Scientist: The target is Prostate and testis expressed protein 4: MGVLAQVRHKQGLDKKGSEKIHTSEHPVKKMYTLLLLSFSLLGLREVRSLRCNTCIYSQQSRCMQGEGFCLAKNDEACATIYYYKSNEHLYSTHMCKYRCKEEHGRRGDLMRVTMCCYKNLCNIA

The starting nanobody, numbered sequentially, is: QVQLQESGGGLVQPGGSLRLSCAASGLTNSIRFMGWFRQAPGKEREFVAMISRSSGTTDYADSVKGRFTISRDNGKNTVYLQMDSLKPEDTAVYYCAAITLRVSPGGRQRVEFSWGQGTQVTVSS

The predicted pose of the binder on its target:
Amino acid sequence: MGVLAQVRHKQGLDKKGSEKIHTSEHPVKKMYTLLLLSFSLLGLREVRSLRCNTCIYSQQSRCMQGEGFCLAKNDEACATIYYYKSNEHLYSTHMCKYRCKEEHGRRGDLMRVTMCCYKNLCNIA
Amino acid sequence: QVQLQESGGGLVQPGGSLRLSCAASGLTNSIRFMGWFRQAPGKEREFVAMISRSSGTTDYADSVKGRFTISRDNGKNTVYLQMDSLKPEDTAVYYCAAITLRVSPGGRQRVEFSWGQGTQVTVSS
Repeated sequence: MGVLAQVRHKQGLDKKGSEKIHTSEHPVKKMYTLLLLSFSLLGLREVRSLRCNTCIYSQQSRCMQGEGFCLAKNDEACATIYYYKSNEHLYSTHMCKYRCKEEHGRRGDLMRVTMCCYKNLCNIA
Repeated sequence: QVQLQESGGGLVQPGGSLRLSCAASGLTNSIRFMGWFRQAPGKEREFVAMISRSSGTTDYADSVKGRFTISRDNGKNTVYLQMDSLKPEDTAVYYCAAITLRVSPGGRQRVEFSWGQGTQVTVSS
């Protein structure tokens, strides 16, 4: 919903509450109603750029270095990669990640967990 | 929270087999991975095997590939570790682990590890 059209609805009072809202008697009002529906449908179906957090290094829910954001390209999701030693979180990284898959792996004696999410800025430090 | 209950450990001769089980209870819908780690006396806990809840994809430590098989019970939150061709170096306490994802109302994601109590596996020549 990028532009809010200024609409003034001046319709008479409904009698007894059960009456439906008239579709417009005027060609202009009917067209304006269709334009509003069209904008709503476009807003619902608009291709949205997925925005993700970036961070080179985060600890204790704070980005310590490289805080920013990226716009996910096709086939990218927002990702967080968590690094643990045993069950103690050491640090995380946050990025737009190509073909992100939820996965577990290892980096030396560190455990690595990748999580993916698909809402704007969902990969919060 | 998630609670993990392990079973199936014991004493076995080299070349023998054991099957470990781990049943998860509690907030099990948060589980994203389940698997096994082990800890020999005087050593750090090390990864053995992991299975993804959503995809069923498995991962194994190099030391157990071809000998151990991780699987899960369909529709239940139970995972199994079939251990074949056991060697004395497989002697350890085996811990079930669950990797959970918690999403707060603000969309913040938290990855947590839950651990079982451990079950002893002893391979004695």

Colleague: Every structure and binding outcome here comes from computation rather than experiment.

Scientist: How does Glu112Tyr in the binder change affinity for the target?

Colleague: It's predicted to leave it about unchanged. Glutamate and tyrosine both only graze target Tyr84 from this CDR3 position. Binder Tyr60 gains a backbone hydrogen bond to target Arg106, without evident benefit. The starting sequence remains the working design.

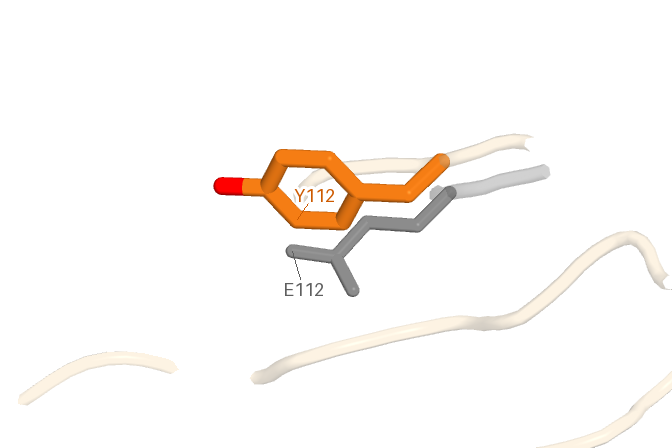
Glu112Tyr has no target residue near enough to draw; close-ups show old side chains gray, new ones orange and target residues blue. Dashes in these pictures mark polar contacts in a single prediction; the discussion ignores those that don't recur across predictions.

Scientist: If Arg32Lys and Phe33His are made together, is the binder stronger or weaker?

Colleague: Far weaker, by prediction. In CDR1, Arg32 makes a salt bridge with target Glu102 and touches Met115, while Phe33 lies against target Glu102, Glu103 and His104. The mutant can't be placed reliably on the target, and neither mutation can be singled out. Both are dropped.

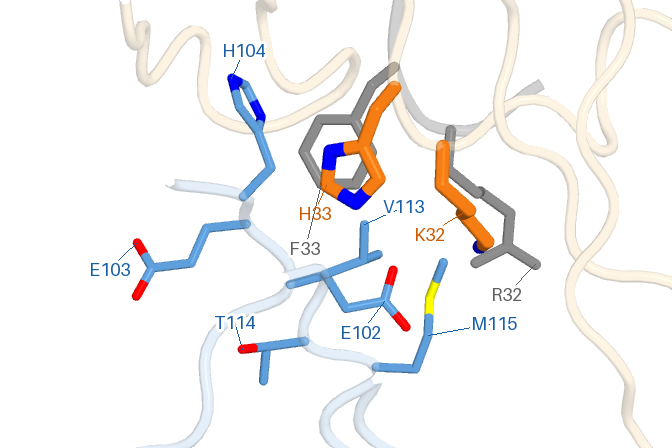
Arg32Lys and Phe33His are shown with target residues including Glu102, His104 and Met115.

Scientist: Frankly, is Gly106Val good or bad news for binding?

Colleague: Neutral news, as modelled. This CDR3 glycine only brushes target Ile124, and valine finds no lasting contact, so its added bulk seems to go unused. Glycine stays.

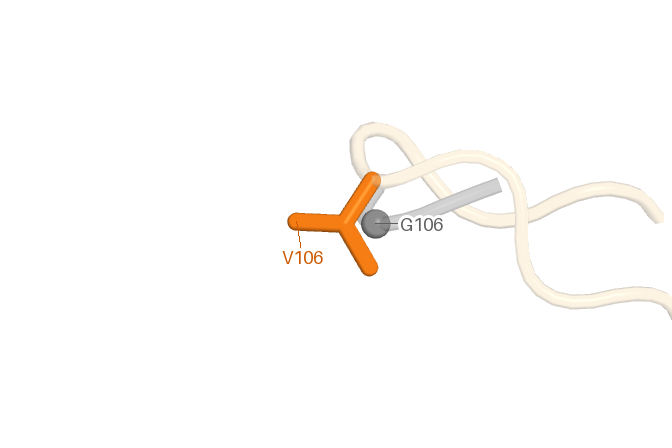
Gly106Val is shown with no target residue near enough to draw.

Scientist: Had the binder carried Phe33Trp and Glu112Gln, would it hold the target more firmly?

Colleague: No, less firmly, the prediction says, so neither is kept. Tryptophan still meets target Glu103 and His104 but loses Glu102, while binder residue 112 still just skims target Tyr84. I suspect the larger ring fits less well, though this pair doesn't isolate it.

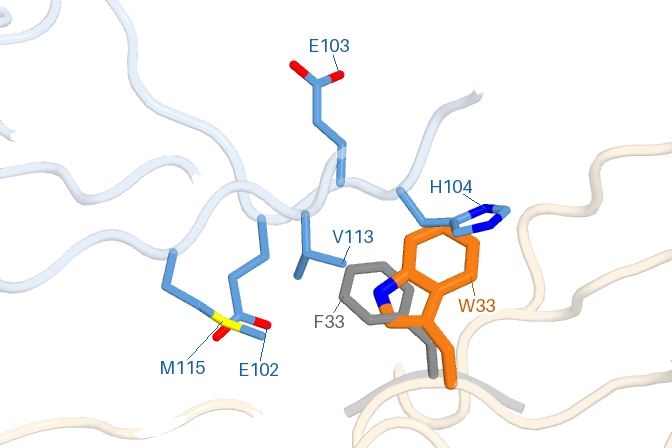
Phe33Trp is shown with target Glu102, Glu103, His104, Val113 and Met115.

Scientist: How do Phe33Ser and Leu101Glu together change affinity?

Colleague: They're predicted to lower it sharply, and both are discarded. Serine removes the ring lying against target Glu102 through His104, and glutamate puts a charge where CDR3's Leu101 meets target Met115. Either could hurt, but no dependable bound structure emerges to show how.

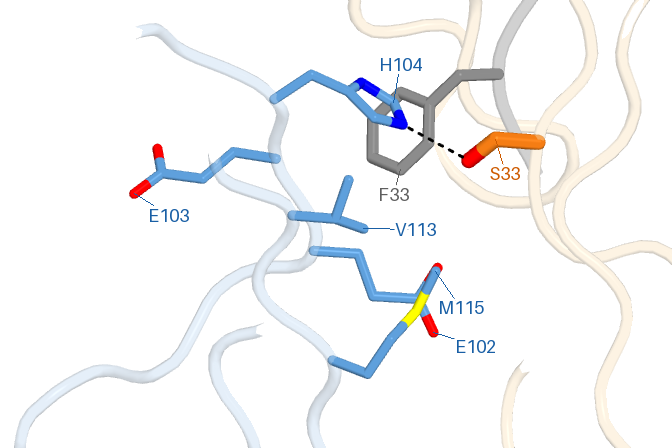
Phe33Ser is shown with target Glu102, Glu103, His104, Val113 and Met115.

Scientist: Would you call the Gln109Leu mutant a stronger or weaker binder?

Colleague: Weaker, as computed. Gln109 in CDR3 rests against target Cys117. Leucine gives up that contact, and a backbone hydrogen bond to target Tyr82 appears instead, apparently a poor trade. Glutamine stays.

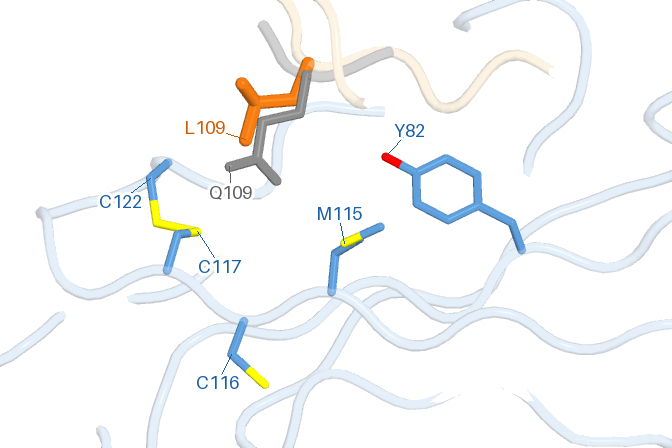
Gln109Leu is shown with target Tyr82, Met115, Cys116, Cys117 and Cys122.

Scientist: Is Phe113Trp good or bad news for binding?

Colleague: Good news: predicted binding rises greatly, and this mutant becomes the working design. Phe113 in CDR3 sits against target Tyr84 and Met111. Tryptophan keeps both, reaches target Asn87 and hydrogen bonds to Tyr84. Its larger ring carries an NH donor, which plausibly suits this partly oily, partly polar patch.

The surroundings shift too. Binder Phe37 moves from target Met111 to Ser86, and binder Tyr60 gains its backbone bond to target Arg106. Binder Ile99 and Val111 lose contact with target Val113 and Met115, respectively.

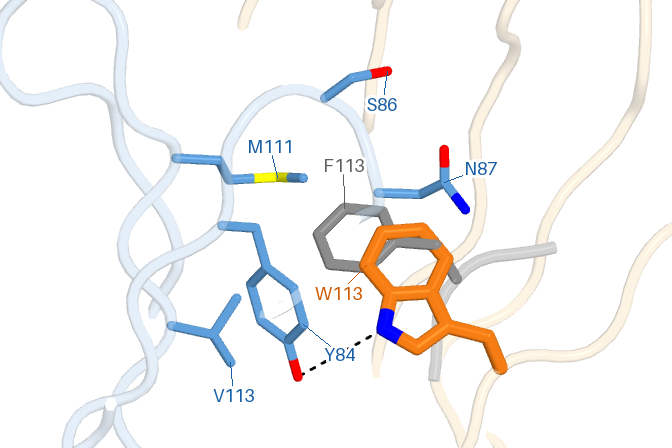
Phe113Trp is shown with target Tyr84, Ser86, Asn87, Met111 and Val113.

Scientist: With Thr58Asn, would that working design hold on more firmly?

Colleague: No, it's expected to hold about as firmly as before, so threonine stays. Either residue at this CDR2 position only grazes target His104. Target Arg106 loses its bond with binder Tyr60 and a salt bridge with binder Asp62, which suggests neither link is essential.

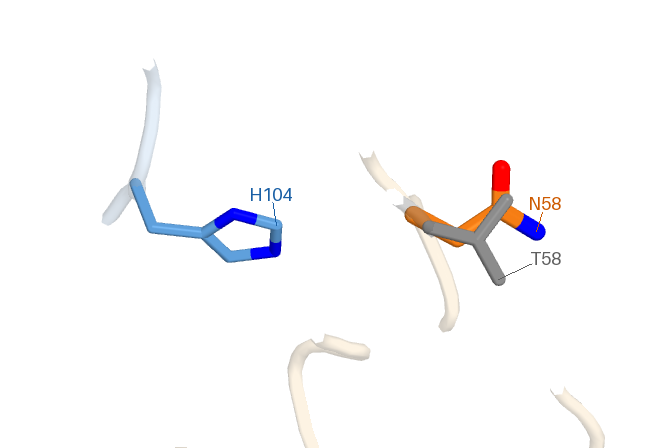
Thr58Asn is shown with target His104.

Scientist: What does Ser52Gly do to affinity?

Colleague: Very little, by prediction. Ser52 in CDR2 hardly reaches target His104, and glycine has no stable contact, so there seems little to lose. The mutation isn't carried forward.

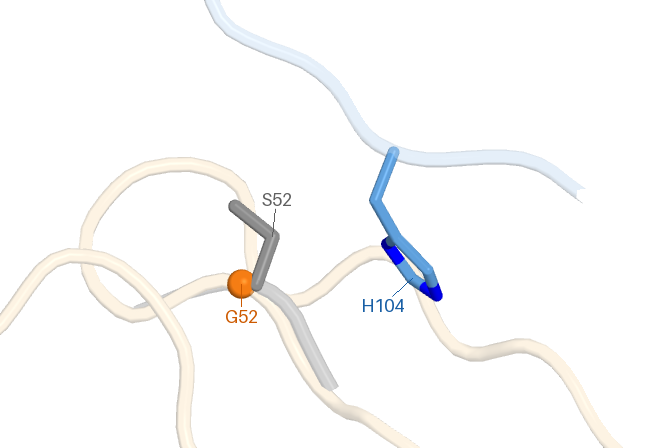
Ser52Gly is shown with target His104.

Scientist: If Gly107Asn is made, is the result stronger or weaker?

Colleague: Neither; computed binding is comparable, and glycine stays. Gly107 in CDR3 lightly touches target Lys119 and Cys122, whereas asparagine settles against Lys119. Binder Arg110 gains a hydrogen bond to the backbone of target Ala125, binder Val111 regains target Met115, and binder Tyr60 loses its bond. New contacts needn't add up to a better design.

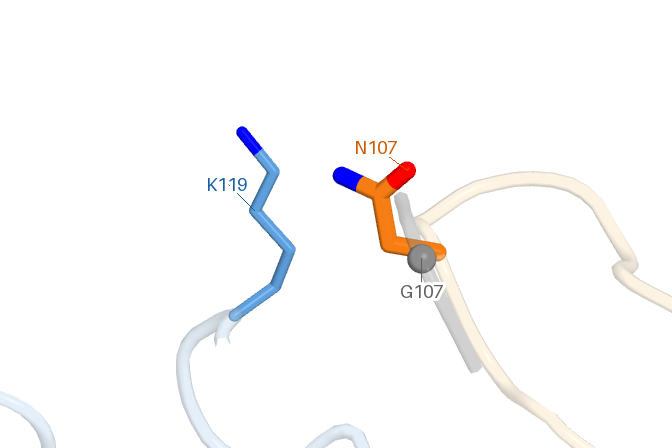
Gly107Asn is shown with target Lys119.

Scientist: Plainly put, is Gly107Thr good or bad news?

Colleague: Bad news: predicted binding suffers, so it's dropped. Threonine merely brushes target Ile124. Binder Val111 regains target Met115, but binder Tyr60 and Asp62 let go of target Arg106, and binder Arg45 loses a backbone hydrogen bond to target Ser86. Since asparagine is tolerated, glycine itself isn't required; threonine's branching near the backbone may be what shifts the fit.

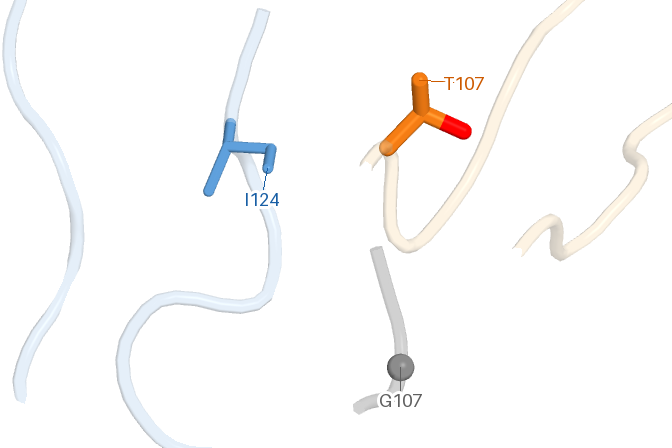
Gly107Thr is shown with target Ile124, the old binder overlaid on the new pose.

Scientist: Had the binder carried Phe33Lys, would it grip more firmly?

Colleague: No, far less firmly in the prediction, so phenylalanine stays. In the working design its ring contacts target Glu102, Glu103, His104 and Val113; with lysine, no trustworthy placement emerges. Two glutamates might seem to invite a positive charge, but this single mutation suggests that the flat packing surface matters more.

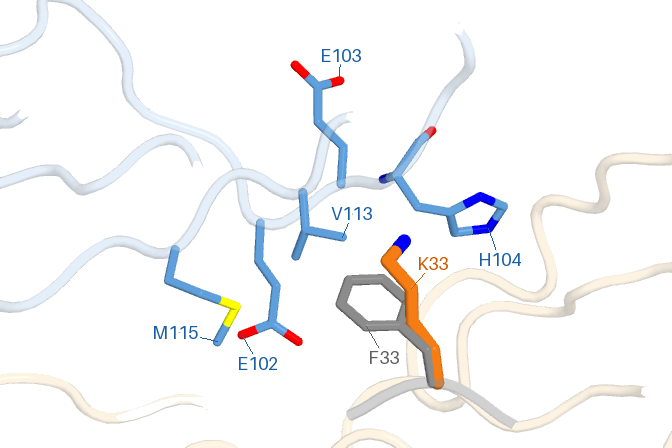
Phe33Lys is overlaid on the earlier design's pose, with target Glu102, Glu103, His104, Val113 and Met115.

Scientist: How do Ser52Gln and Thr58Ala together change affinity?

Colleague: They're predicted to raise it, and both enter the working design. Where serine only skims target His104, the longer glutamine hydrogen bonds to the backbone of target Glu102. Alanine, like threonine, scarcely meets His104. Elsewhere, binder Phe37 gains target Asn87 and binder Arg32 loses target Met115. The new hydrogen bond is a tempting explanation, but neither mutation appears alone, so the credit belongs to the pair.

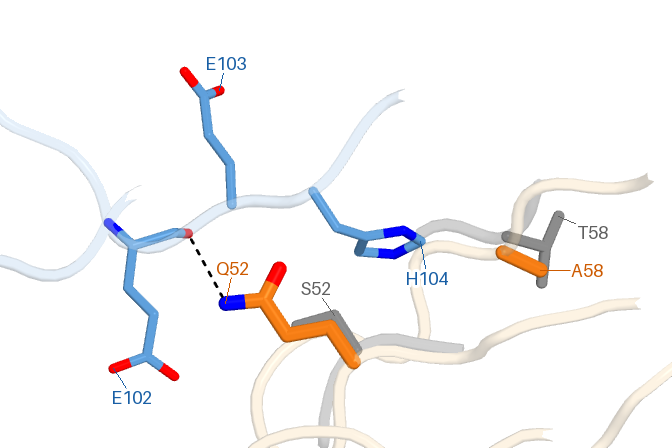
Ser52Gln and Thr58Ala are shown with target Glu102, Glu103 and His104.

Scientist: Would Val111Ile make a stronger or weaker binder?

Colleague: Stronger, as modelled, and it joins the working design. At this CDR3 position both residues lie against target Tyr82 and Met115, while binder Leu101 loses its contact with Met115. The extra carbon may fill the hydrophobic space better, but the contacts alone don't explain the gain.

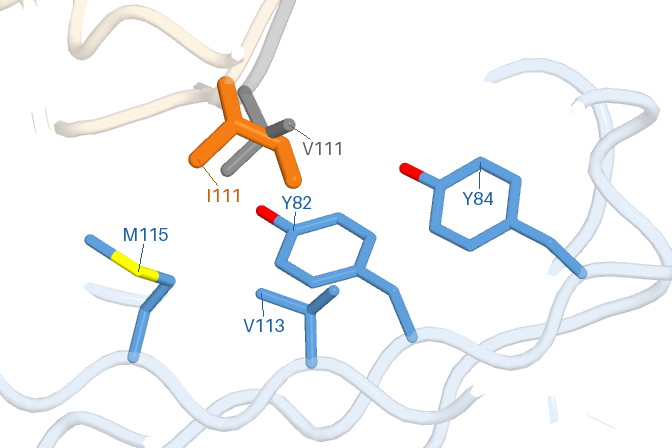
Val111Ile is shown with target Tyr82, Tyr84, Val113 and Met115.

Scientist: Is Gln109Arg good or bad news for binding?

Colleague: Bad news: predicted binding falls steeply, so glutamine stays. Arginine still touches target Cys117 but loses the hydrogen bond joining Gln109's backbone to that of target Cys122. Binder Phe33 also loses target Val113, binder Phe37 loses target Asn87, and binder Asp59 loses its hydrogen bond to the backbone of target Arg106. The longer, charged side chain may unseat the loop and disturb the wider interface.

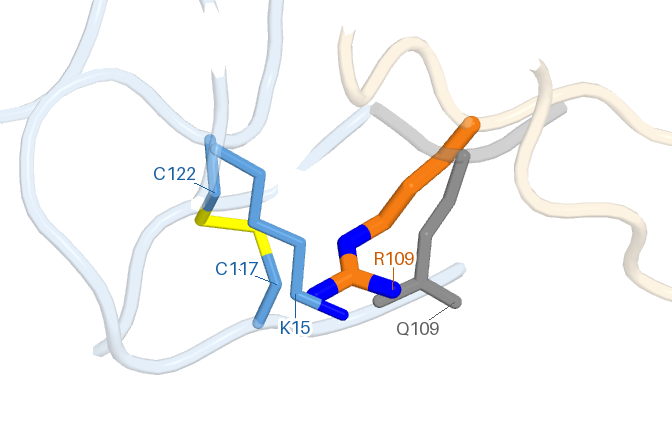
Gln109Arg is shown with target Lys15, Cys117 and Cys122, the old binder overlaid on the new pose.

Scientist: With Thr57Ile, would the binder hold on more firmly?

Colleague: No, about as firmly as before, by prediction. This CDR2 residue hydrogen bonds to target His104 through its backbone, and isoleucine does the same, which probably explains the tolerance. Threonine stays.

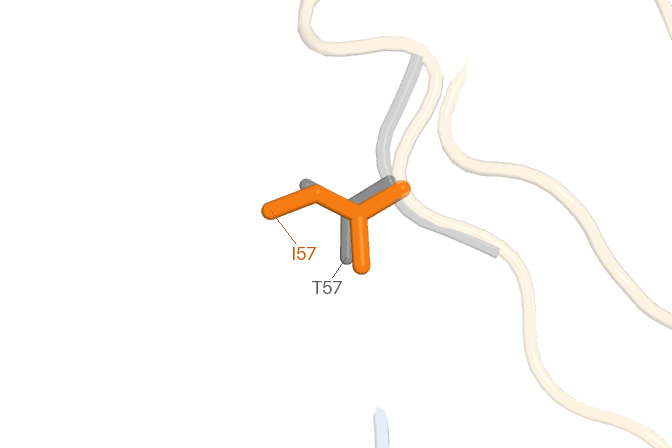
Thr57Ile is shown with no target residue near enough to draw.

Scientist: Which design comes out best overall?

Colleague: The one carrying Ser52Gln, Thr58Ala, Val111Ile and Phe113Trp. It has a confidently modelled interface and is predicted to bind far better than the start: QVQLQESGGGLVQPGGSLRLSCAASGLTNSIRFMGWFRQAPGKEREFVAMIQRSSGTADYADSVKGRFTISRDNGKNTVYLQMDSLKPEDTAVYYCAAITLRVSPGGRQRIEWSWGQGTQVTVSS

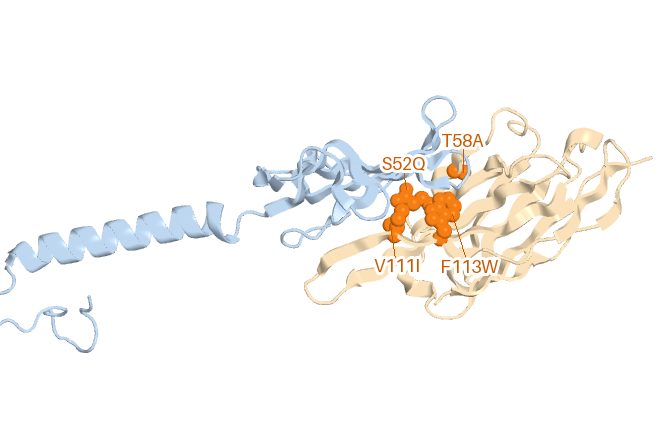
The final complex shows the target in pale blue and the binder in pale orange, with the changed side chains as orange spheres.

Scientist: So what does this target want from a binder?

Colleague: The predictions favor close packing against its strands. In CDR3, that means tryptophan at 113, offering a broad ring and a hydrogen bond to target Tyr84, and isoleucine at 111 against target Tyr82 and Met115. Glutamine is preferred at 109, beside target Cys117 and Cys122.

Around target Glu102 through His104, they favor the binder's phenylalanine at 33 and glutamine at 52 paired with alanine at 58, with binder Arg32 keeping its salt bridge to Glu102.

They disfavor lysine at binder position 33, leucine or arginine at 109, and threonine at 107. Every paired mutant replacing Phe33 also fares worse. The swaps tried alone at 57, 58, 106 and 112 make little predicted difference, probably because those side chains hardly engage the target.